An aspartate at the end of a strand stands out in this site on the TLDc domain-containing protein from Gammaproteobacteria: both chains of the starting antibody Fv reach it. Every structure here is a model, and calculation alone decides whether a mutation strengthens binding, weakens it or leaves it alone.

Target: MINGPENYFPEEASYLSFPNVCSKNMCFHLVAMEYVSESNKGMKRLAVFSSDGKYIGVYSGFNELPLKSDGSSLVFPASEYGYLIDFSGGQPPSTVYIDGENFDFEKRP

Starting design: VH: EVQLVESGGGLVQPKGSLKLSCAASGFTFSDAWMNWVRQAPGKGLEWVARILNKRNNGATYYADSVKDRFTISRDDSQSMLYLQMNNLKTEDTAMYYCVRELPRATKEDYYKYLDYWGQGTLVTVSA VL: DIQMTQSTSSLSASLGDRVTISCRASQDVNDFLNWYQQKPDGTVKVLIYYVSKLQSGVPSRFSGSGSGTDYSLTISNLEQEDIATYFCQQDQVQGATFGGGTKLEIK

The predicted pose of the binder on its target:
């Protein structure tokens, strides 16, 4: 049973870990999560941890979860090309634009 | 039908500046990632800079060798790619290629590669 | 930054031979590994992308393999038109790095 900060990691959810995503000086451990609730939206999340396992924050509300990393970014599926969460700047981007919507990084309080 | 035509090369002194252009046609330019790749005389290929498509907010990336001296930009309304080169050095002497990249990231296929190359424009930096 | 090494800078072979060109990355490139051919006149085209996928119009005698940090391009049944320099290349969003190239000559 995994109970992360503020119940982001329910036991019933599906989890997918990615290899560390790194820029030159920083690496992040990434966990994609999907959980079905009474609402179908907002339950696809990407949790971001430092390489030593400290929770940093989360992106929520995706329509699709990312499927692949190139080592410094995550790629979301799309009909013509993928959208990106690009970590090469050494920090999670504060906002990403995916398929017509903005998704903000919600840092750990 | 795809065409990439570079221009703006020439002879320039060290610490000088030069702006390269690339006119694109035959495809939807705003969907493409665009790159500059260079090749010094008798040497291999060196990636220089990339600008992502409109969908990815035109984000830019640079090789360490040119960072802070070169600026890649695009004009999607005119289908033009640019490279502003400042503080030029003799090691910047090269043929500069405009290169298209059409990344694909569907549920079935995830790849990216440099799929169409222009003929190049020569930049010579000589004292 | 990722470094790409092609340890063989030039290679000589006979028509009909099988040739293998090696490429090593300084770190895992997550299968974003491509191969390009540069002809003597300077024109460049992609041959293989994503390790082993053959670009449209490229003869099936070209193939790619590898994983992690070690990759190879194989040319079977070498033909005169295969005189070229071959480059491997990794592609991350923040940058794309080429190997130094392997010049192939036919005896």
């Amino acid at each position: 049973m995994i109970n992360g900060p503020e119940n982001y990691f329910p036991e019933e959810a599906s989890y997918l870990s990615f290899p560390n995503v790194c820029s030159k000086n920083m690496c992040f451990h990434l966990v994609a999560m999907e959980y079905v609730s009474e609402s179908n939206k907002g339950m696809k999340r990407l949790a971001v941890f430092s390489s030593d396992g400290k929770y940093i924050g989360v992106y929520s509300g995706f329509n699709e979860l990312p499927l692949k990393s190139d080592g410094s970014s995550l790629v979301f599926p799309a009909s013509e090309y993928g959208y990106l969460i690009d970590f090469s700047g050494g920090q999670p981007p504060s906002t990403v634009y995916i398929d017509g919507e903005n998704f903000d990084f919600e840092k750990r309080p | 039908e795809v065409q990439l035509v570079e221009s703006g090369g020439g002879l320039v002194q060290p610490k000088g500046s030069l702006k390269l252009s690339c006119a694109a046609s035959g495809f939807t330019f705003s969907d493409a990632w665009m790159n500059w790749v260079r090749q010094a005389p008798g040497k291999g290929l060196e990636w220089v800079a990339r600008i992502l498509n409109k969908r990815n907010n035109g984000a830019t990336y640079y090789a360490d060798s040119v960072k802070d001296r070169f600026t890649i930009s695009r004009d999607d309304s005119q289908s033009m790619l640019y490279l502003q080169m400042n503080n030029l050095k003799t090691e910047d002497t090269a043929m500069y290629y405009c290169v298209r990249e059409l990344p694909r990231a569907t549920k079935e296929d995830y790849y990216k590669y440099l799929d169409y190359w222009g003929q190049g424009t020569l930049v010579t930096v000589s004292a | 930054d990722i470094q790409m090494t092609q340890s063989t800078s030039s290679l000589s072979a006979s028509l009909g031979d099988r040739v293998t060109i090696s490429c090593r990355a300084s770190q895992d490139v997550n299968d974003f590994l491509n191969w390009y051919q540069q002809k003597p006149d300077g024109t460049v085209k992609v041959l293989i992308y994503y390790v082993s996928k053959l670009q449209s119009g490229v003869p099936s005698r070209f193939s790619g393999s590898g994983s992690g940090t070690d990759y190879s391009l194989t040319i079977s049944n070498l033909e005169q038109e295969d005189i070229a320099t071959y480059f491997c290349q990794q592609d991350q969003v923040q940058g794309a790095t080429f190997g130094g190239g392997t010049k192939l000559e036919i005896k």

H: and L: mark the heavy and light chains, each numbered sequentially, and residues without a prefix belong to the target. The aspartate, D70, forms a salt bridge with H:K112 and also meets CDR-L1 and CDR-L3. CDR-H3 runs past L67, K68 and A78, while H:W33 lies against L84.

H:Y110→K, in CDR-H3, is predicted to impair binding. The tyrosine rests against L67 and K68, and the lysine variant cannot be placed reliably. A flexible cation is probably a poor substitute for a ring beside a leucine and another lysine.

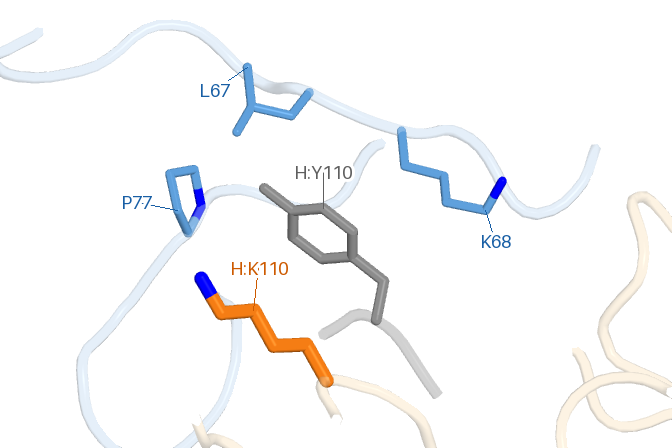
H:Y110→K overlaid on the earlier pose near L67, K68 and P77, with the old side chain gray, the new one orange and target residues blue. Each close-up shows one of several predicted models, with close polar atoms joined by dashes; a bond that most other predictions lack is treated as absent in the text.

H:P103→A, in the same loop, comes out behind in the prediction. The proline only grazes E80 and Y81, yet alanine leaves the pose uncertain. It may give up proline's rigidity while offering nothing in return.

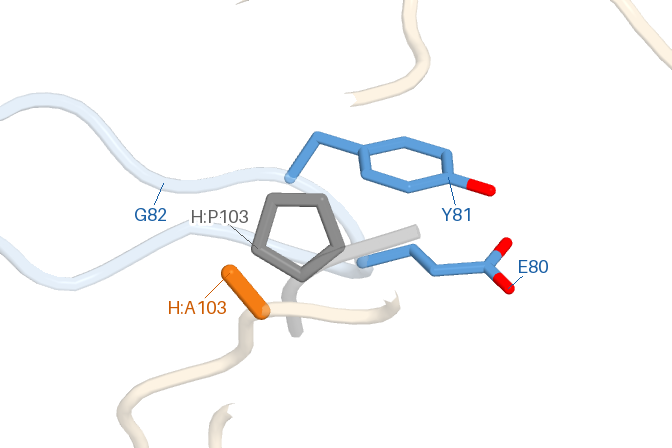
H:P103→A beside E80, Y81 and G82.

With H:D109→E, the modelled interface improves greatly, making this the best design so far. The CDR-H3 aspartate has no lasting target contact, and glutamate merely brushes L67. Elsewhere, H:R104 gains a salt bridge to E80, H:N56 bonds to the L84 backbone, and H:A105 moves its backbone hydrogen bond from A78 to E80, while H:R55 loses its bond to Y83. The benefit seems indirect, perhaps a resettling of the loop.

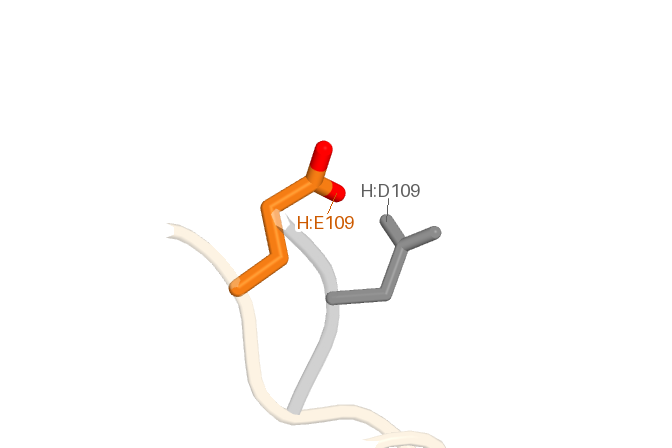
H:D109→E, with no target residue close enough to draw.

On that background, H:P103→E is favored by the calculation and is carried forward. Proline now lies against Y81, whereas glutamate hydrogen-bonds to the backbone of G82. The H:R55–Y83 and H:A105–A78 bonds return, though a bond from H:Y110 to D70 goes. Glycine leaves its backbone accessible, which plausibly suits a long polar side chain.

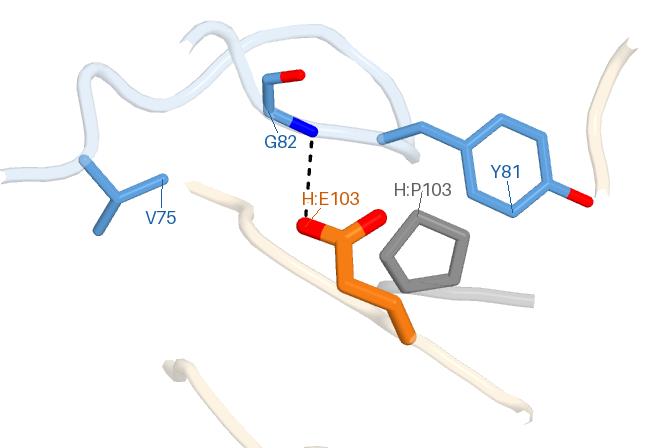
H:P103→E among V75, Y81 and G82.

H:K112→T is strongly disfavored by the calculation. It removes this CDR-H3 residue's salt bridge to D70, and no dependable pose emerges. Threonine is short and neutral, so it probably cannot serve as the aspartate's partner.

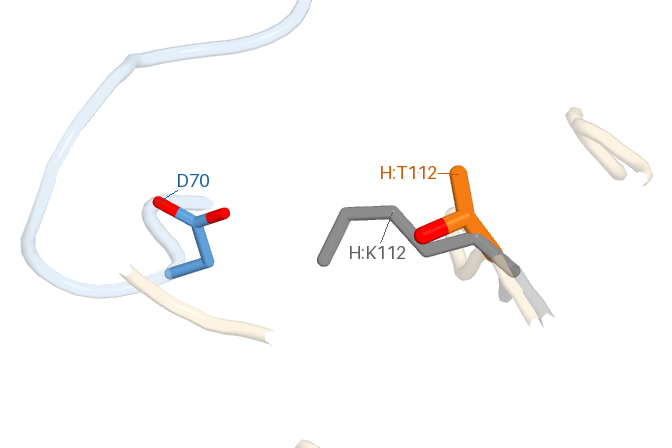
H:K112→T overlaid on the earlier pose, next to D70.

The modelled interface deteriorates sharply with H:A105→P. This CDR-H3 alanine pairs its backbone with those of A78 and E80, while proline makes only glancing contact with V75, F76 and A78. The neighboring H:R104–E80 salt bridge disappears too. Proline has no amide hydrogen and restricts the chain, either of which could spoil the pairing.

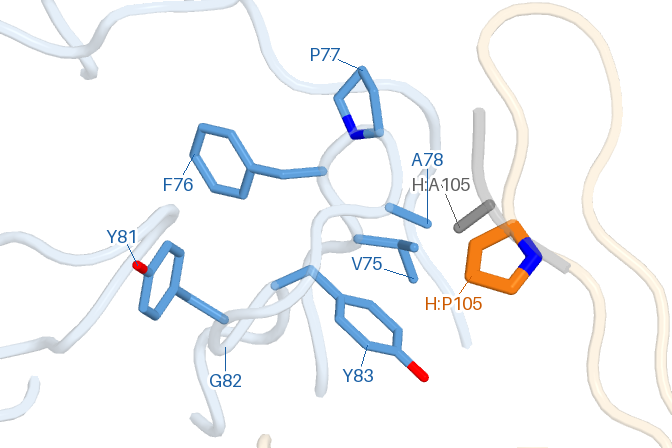
H:A105→P beside V75, F76, P77 and A78.

H:R104→Y, one position earlier, is predicted to be very harmful. Arginine forms a salt bridge with E80, which the neutral tyrosine hardly reaches. The H:R55–Y83 and H:A105–A78 bonds are also lost, suggesting a disturbance beyond the charge pair itself.

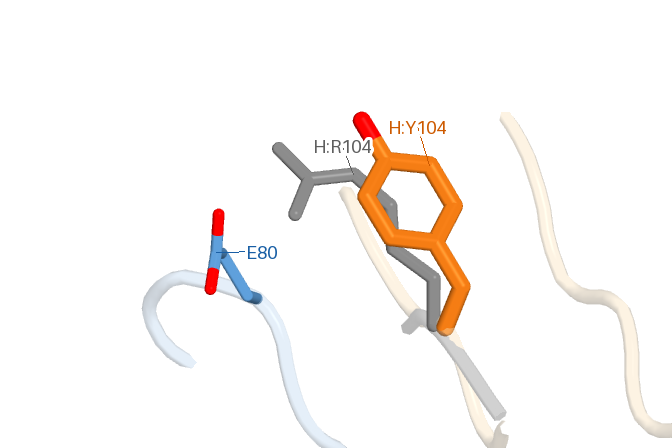
H:R104→Y next to E80.

H:L52→G, in CDR-H2, falls far behind in the prediction. The leucine has only marginal contact with L84, but without it the pose is unreliable. So small a contact hardly explains the result; the side chain may also support its own loop.

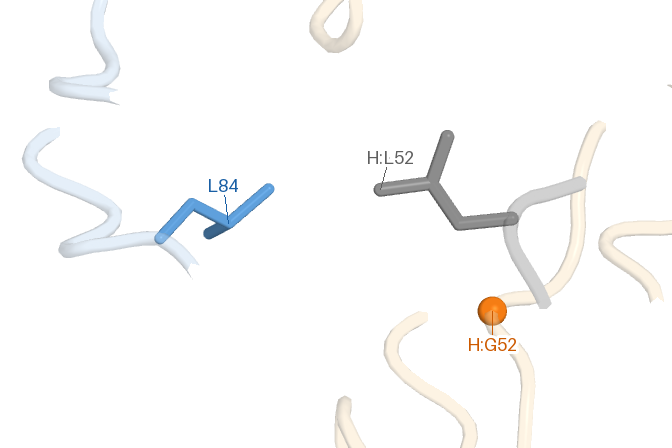
H:L52→G next to L84.

L:V29→I, in CDR-L1, is predicted to be harmless but no help, and is not kept. Valine has no persistent target contact, isoleucine just skims D70, and H:Y110 slips off L67. The extra carbon apparently finds little to do.

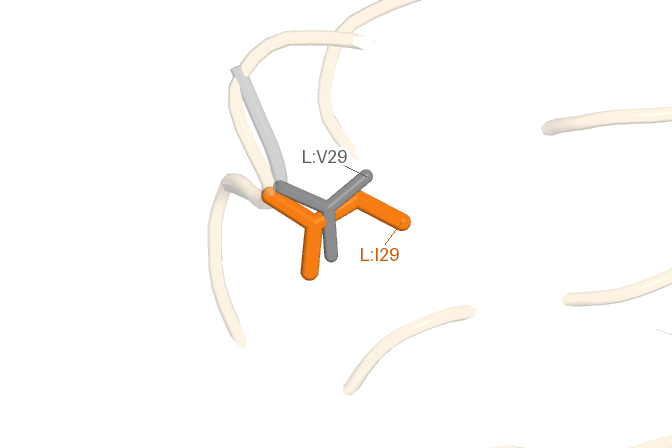
L:V29→I, with no target residue within drawing range.

The calculation heavily disfavors H:E103→Y. The hydrogen bond to the G82 backbone gives way to a ring lying against Y81 and G82, and L:F32 loses contact with K68. The added packing seems not to repay the lost bond.

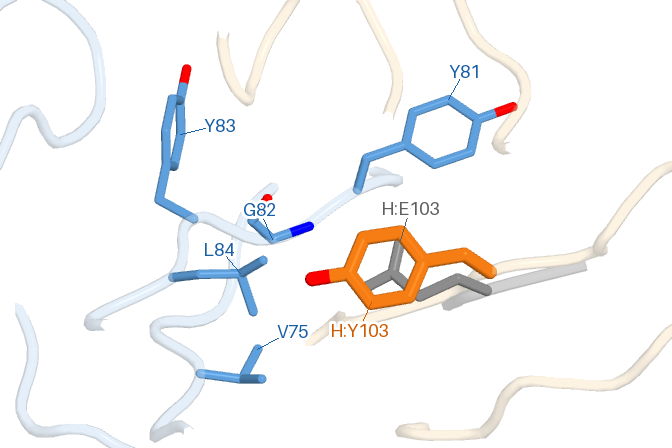
H:E103→Y among V75, Y81, G82, Y83 and L84.

H:Y110→F is predicted to impair binding severely. Both rings sit against L67, K68 and V75, and the only loss is L:F32's contact with K68, so the contacts leave the size of the effect unexplained. The hydroxyl may matter, as this tyrosine bonds to D70 in some models, though not in the best design so far.

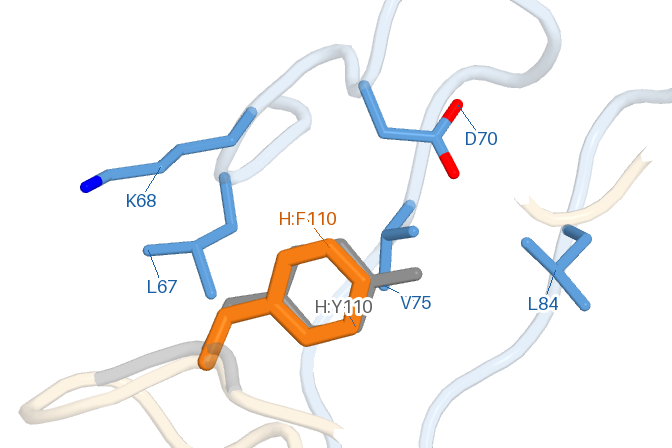
H:Y110→F among L67, K68, D70, V75 and L84.

For H:E103→I, the modelled interface is much worse. Isoleucine's side chain cannot make glutamate's bond to G82, and the complex has no trustworthy pose. Together with the alanine and tyrosine variants, this suggests that a well-placed polar group counts for more here than hydrophobic surface.

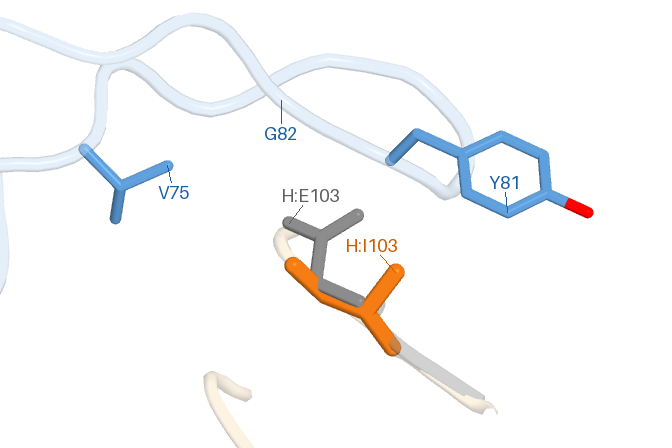
H:E103→I near V75, Y81 and G82.

H:A105→H comes out behind in the prediction. Histidine lies against V75, P77 and Y83 and bonds to the A78 backbone, but alanine's pairing with E80 is gone. H:W33 and H:N53 gain bonds to Y83, while H:D31 and H:R55 leave Y81. The larger side chain seems to force a rearrangement that costs more than it adds.

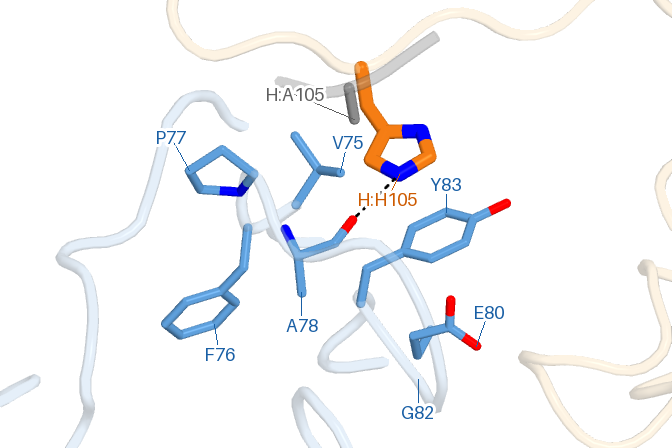
H:A105→H surrounded by V75, P77, A78, E80 and Y83.

H:N56→S, in CDR-H2, is predicted to do substantial harm. Asparagine bonds to the backbones of G82 and L84 and rests on L84, whereas serine scarcely touches that leucine. The H:R104–E80 salt bridge and two light-chain contacts with S72 also vanish. Serine is probably too short, and lacks the amide that can both donate and accept along a backbone.

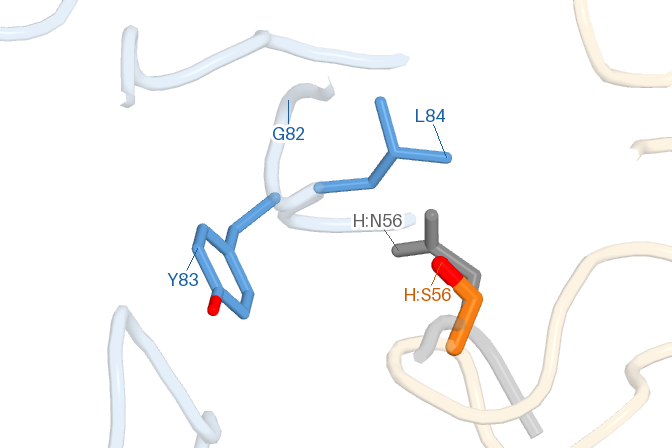
H:N56→S beside G82, Y83 and L84.

L:V29→A is predicted to be helpful and becomes the best design so far. Neither residue holds a contact with the target. H:Y110 now bonds to D70, and both it and L:V93 press against that aspartate, while the H:R104–E80 salt bridge and a bond from L:N30 to D70 are among the losses. Since isoleucine changes little, a smaller side chain may let the nearby loops settle around D70.

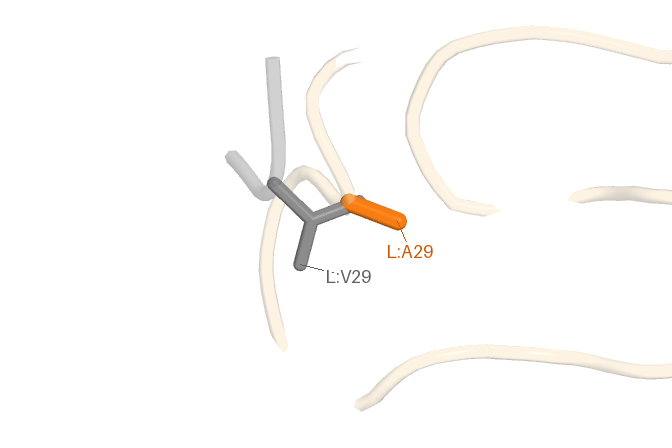
L:V29→A, with no target residue near enough to show.

H:Y110→T is strongly disfavored by the calculation. Tyrosine here covers L67, D70 and V75 and hydrogen-bonds to D70; with threonine, the pose is in doubt. Given the lysine and phenylalanine results, the position seems to need both the ring and the hydroxyl at its tip.

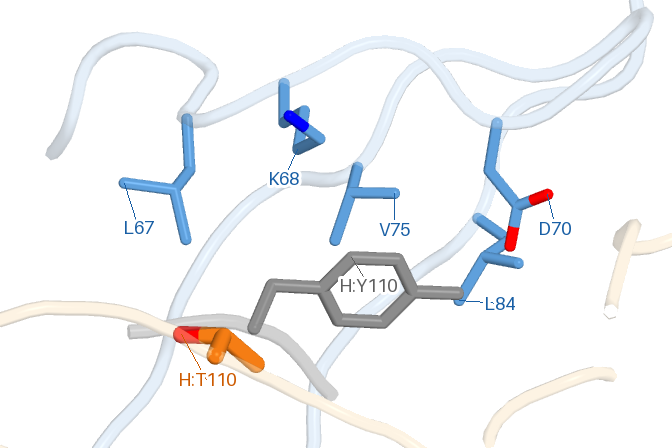
H:Y110→T overlaid on the earlier pose, near L67, K68, D70 and V75.

The best design overall carries H:P103→E + H:D109→E + L:V29→A. It comes out far ahead of the start in the prediction, with a confidently modelled interface.

Final design: VH: EVQLVESGGGLVQPKGSLKLSCAASGFTFSDAWMNWVRQAPGKGLEWVARILNKRNNGATYYADSVKDRFTISRDDSQSMLYLQMNNLKTEDTAMYYCVRELERATKEEYYKYLDYWGQGTLVTVSA VL: DIQMTQSTSSLSASLGDRVTISCRASQDANDFLNWYQQKPDGTVKVLIYYVSKLQSGVPSRFSGSGSGTDYSLTISNLEQEDIATYFCQQDQVQGATFGGGTKLEIK

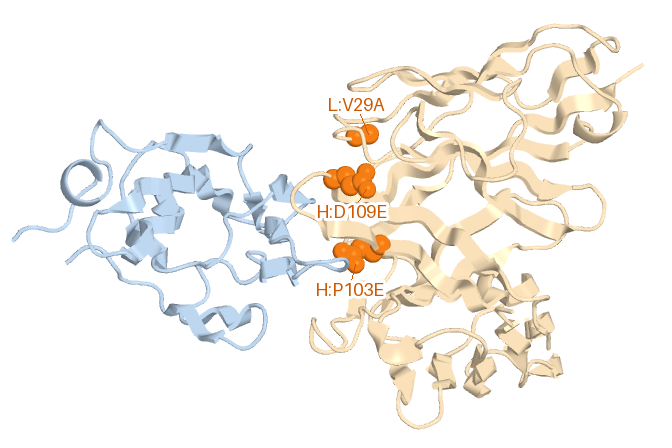
The final complex, with the target pale blue, the binder pale orange and the side chains that differ from the start as orange spheres.

Against this target, the predictions favor a binder that surrounds D70 and hydrogen-bonds to the backbone between A78 and L84. The aspartate is best served by lysine at H:112 and tyrosine at H:110, whose ring also covers L67 and V75. The backbone stretch calls for glutamate at H:103, asparagine at H:56 and a small residue with a free amide hydrogen, such as alanine, at H:105. Arginine at H:104 and leucine at H:52 are worth keeping, although the arginine's salt bridge is absent from the final model. Glutamate at H:109 and alanine at L:29 appear to help indirectly. The calculations argue against trading these hydrogen bonds for hydrophobic bulk, shortening the side chains that reach D70 or the backbone, and putting proline or histidine where the two backbones meet.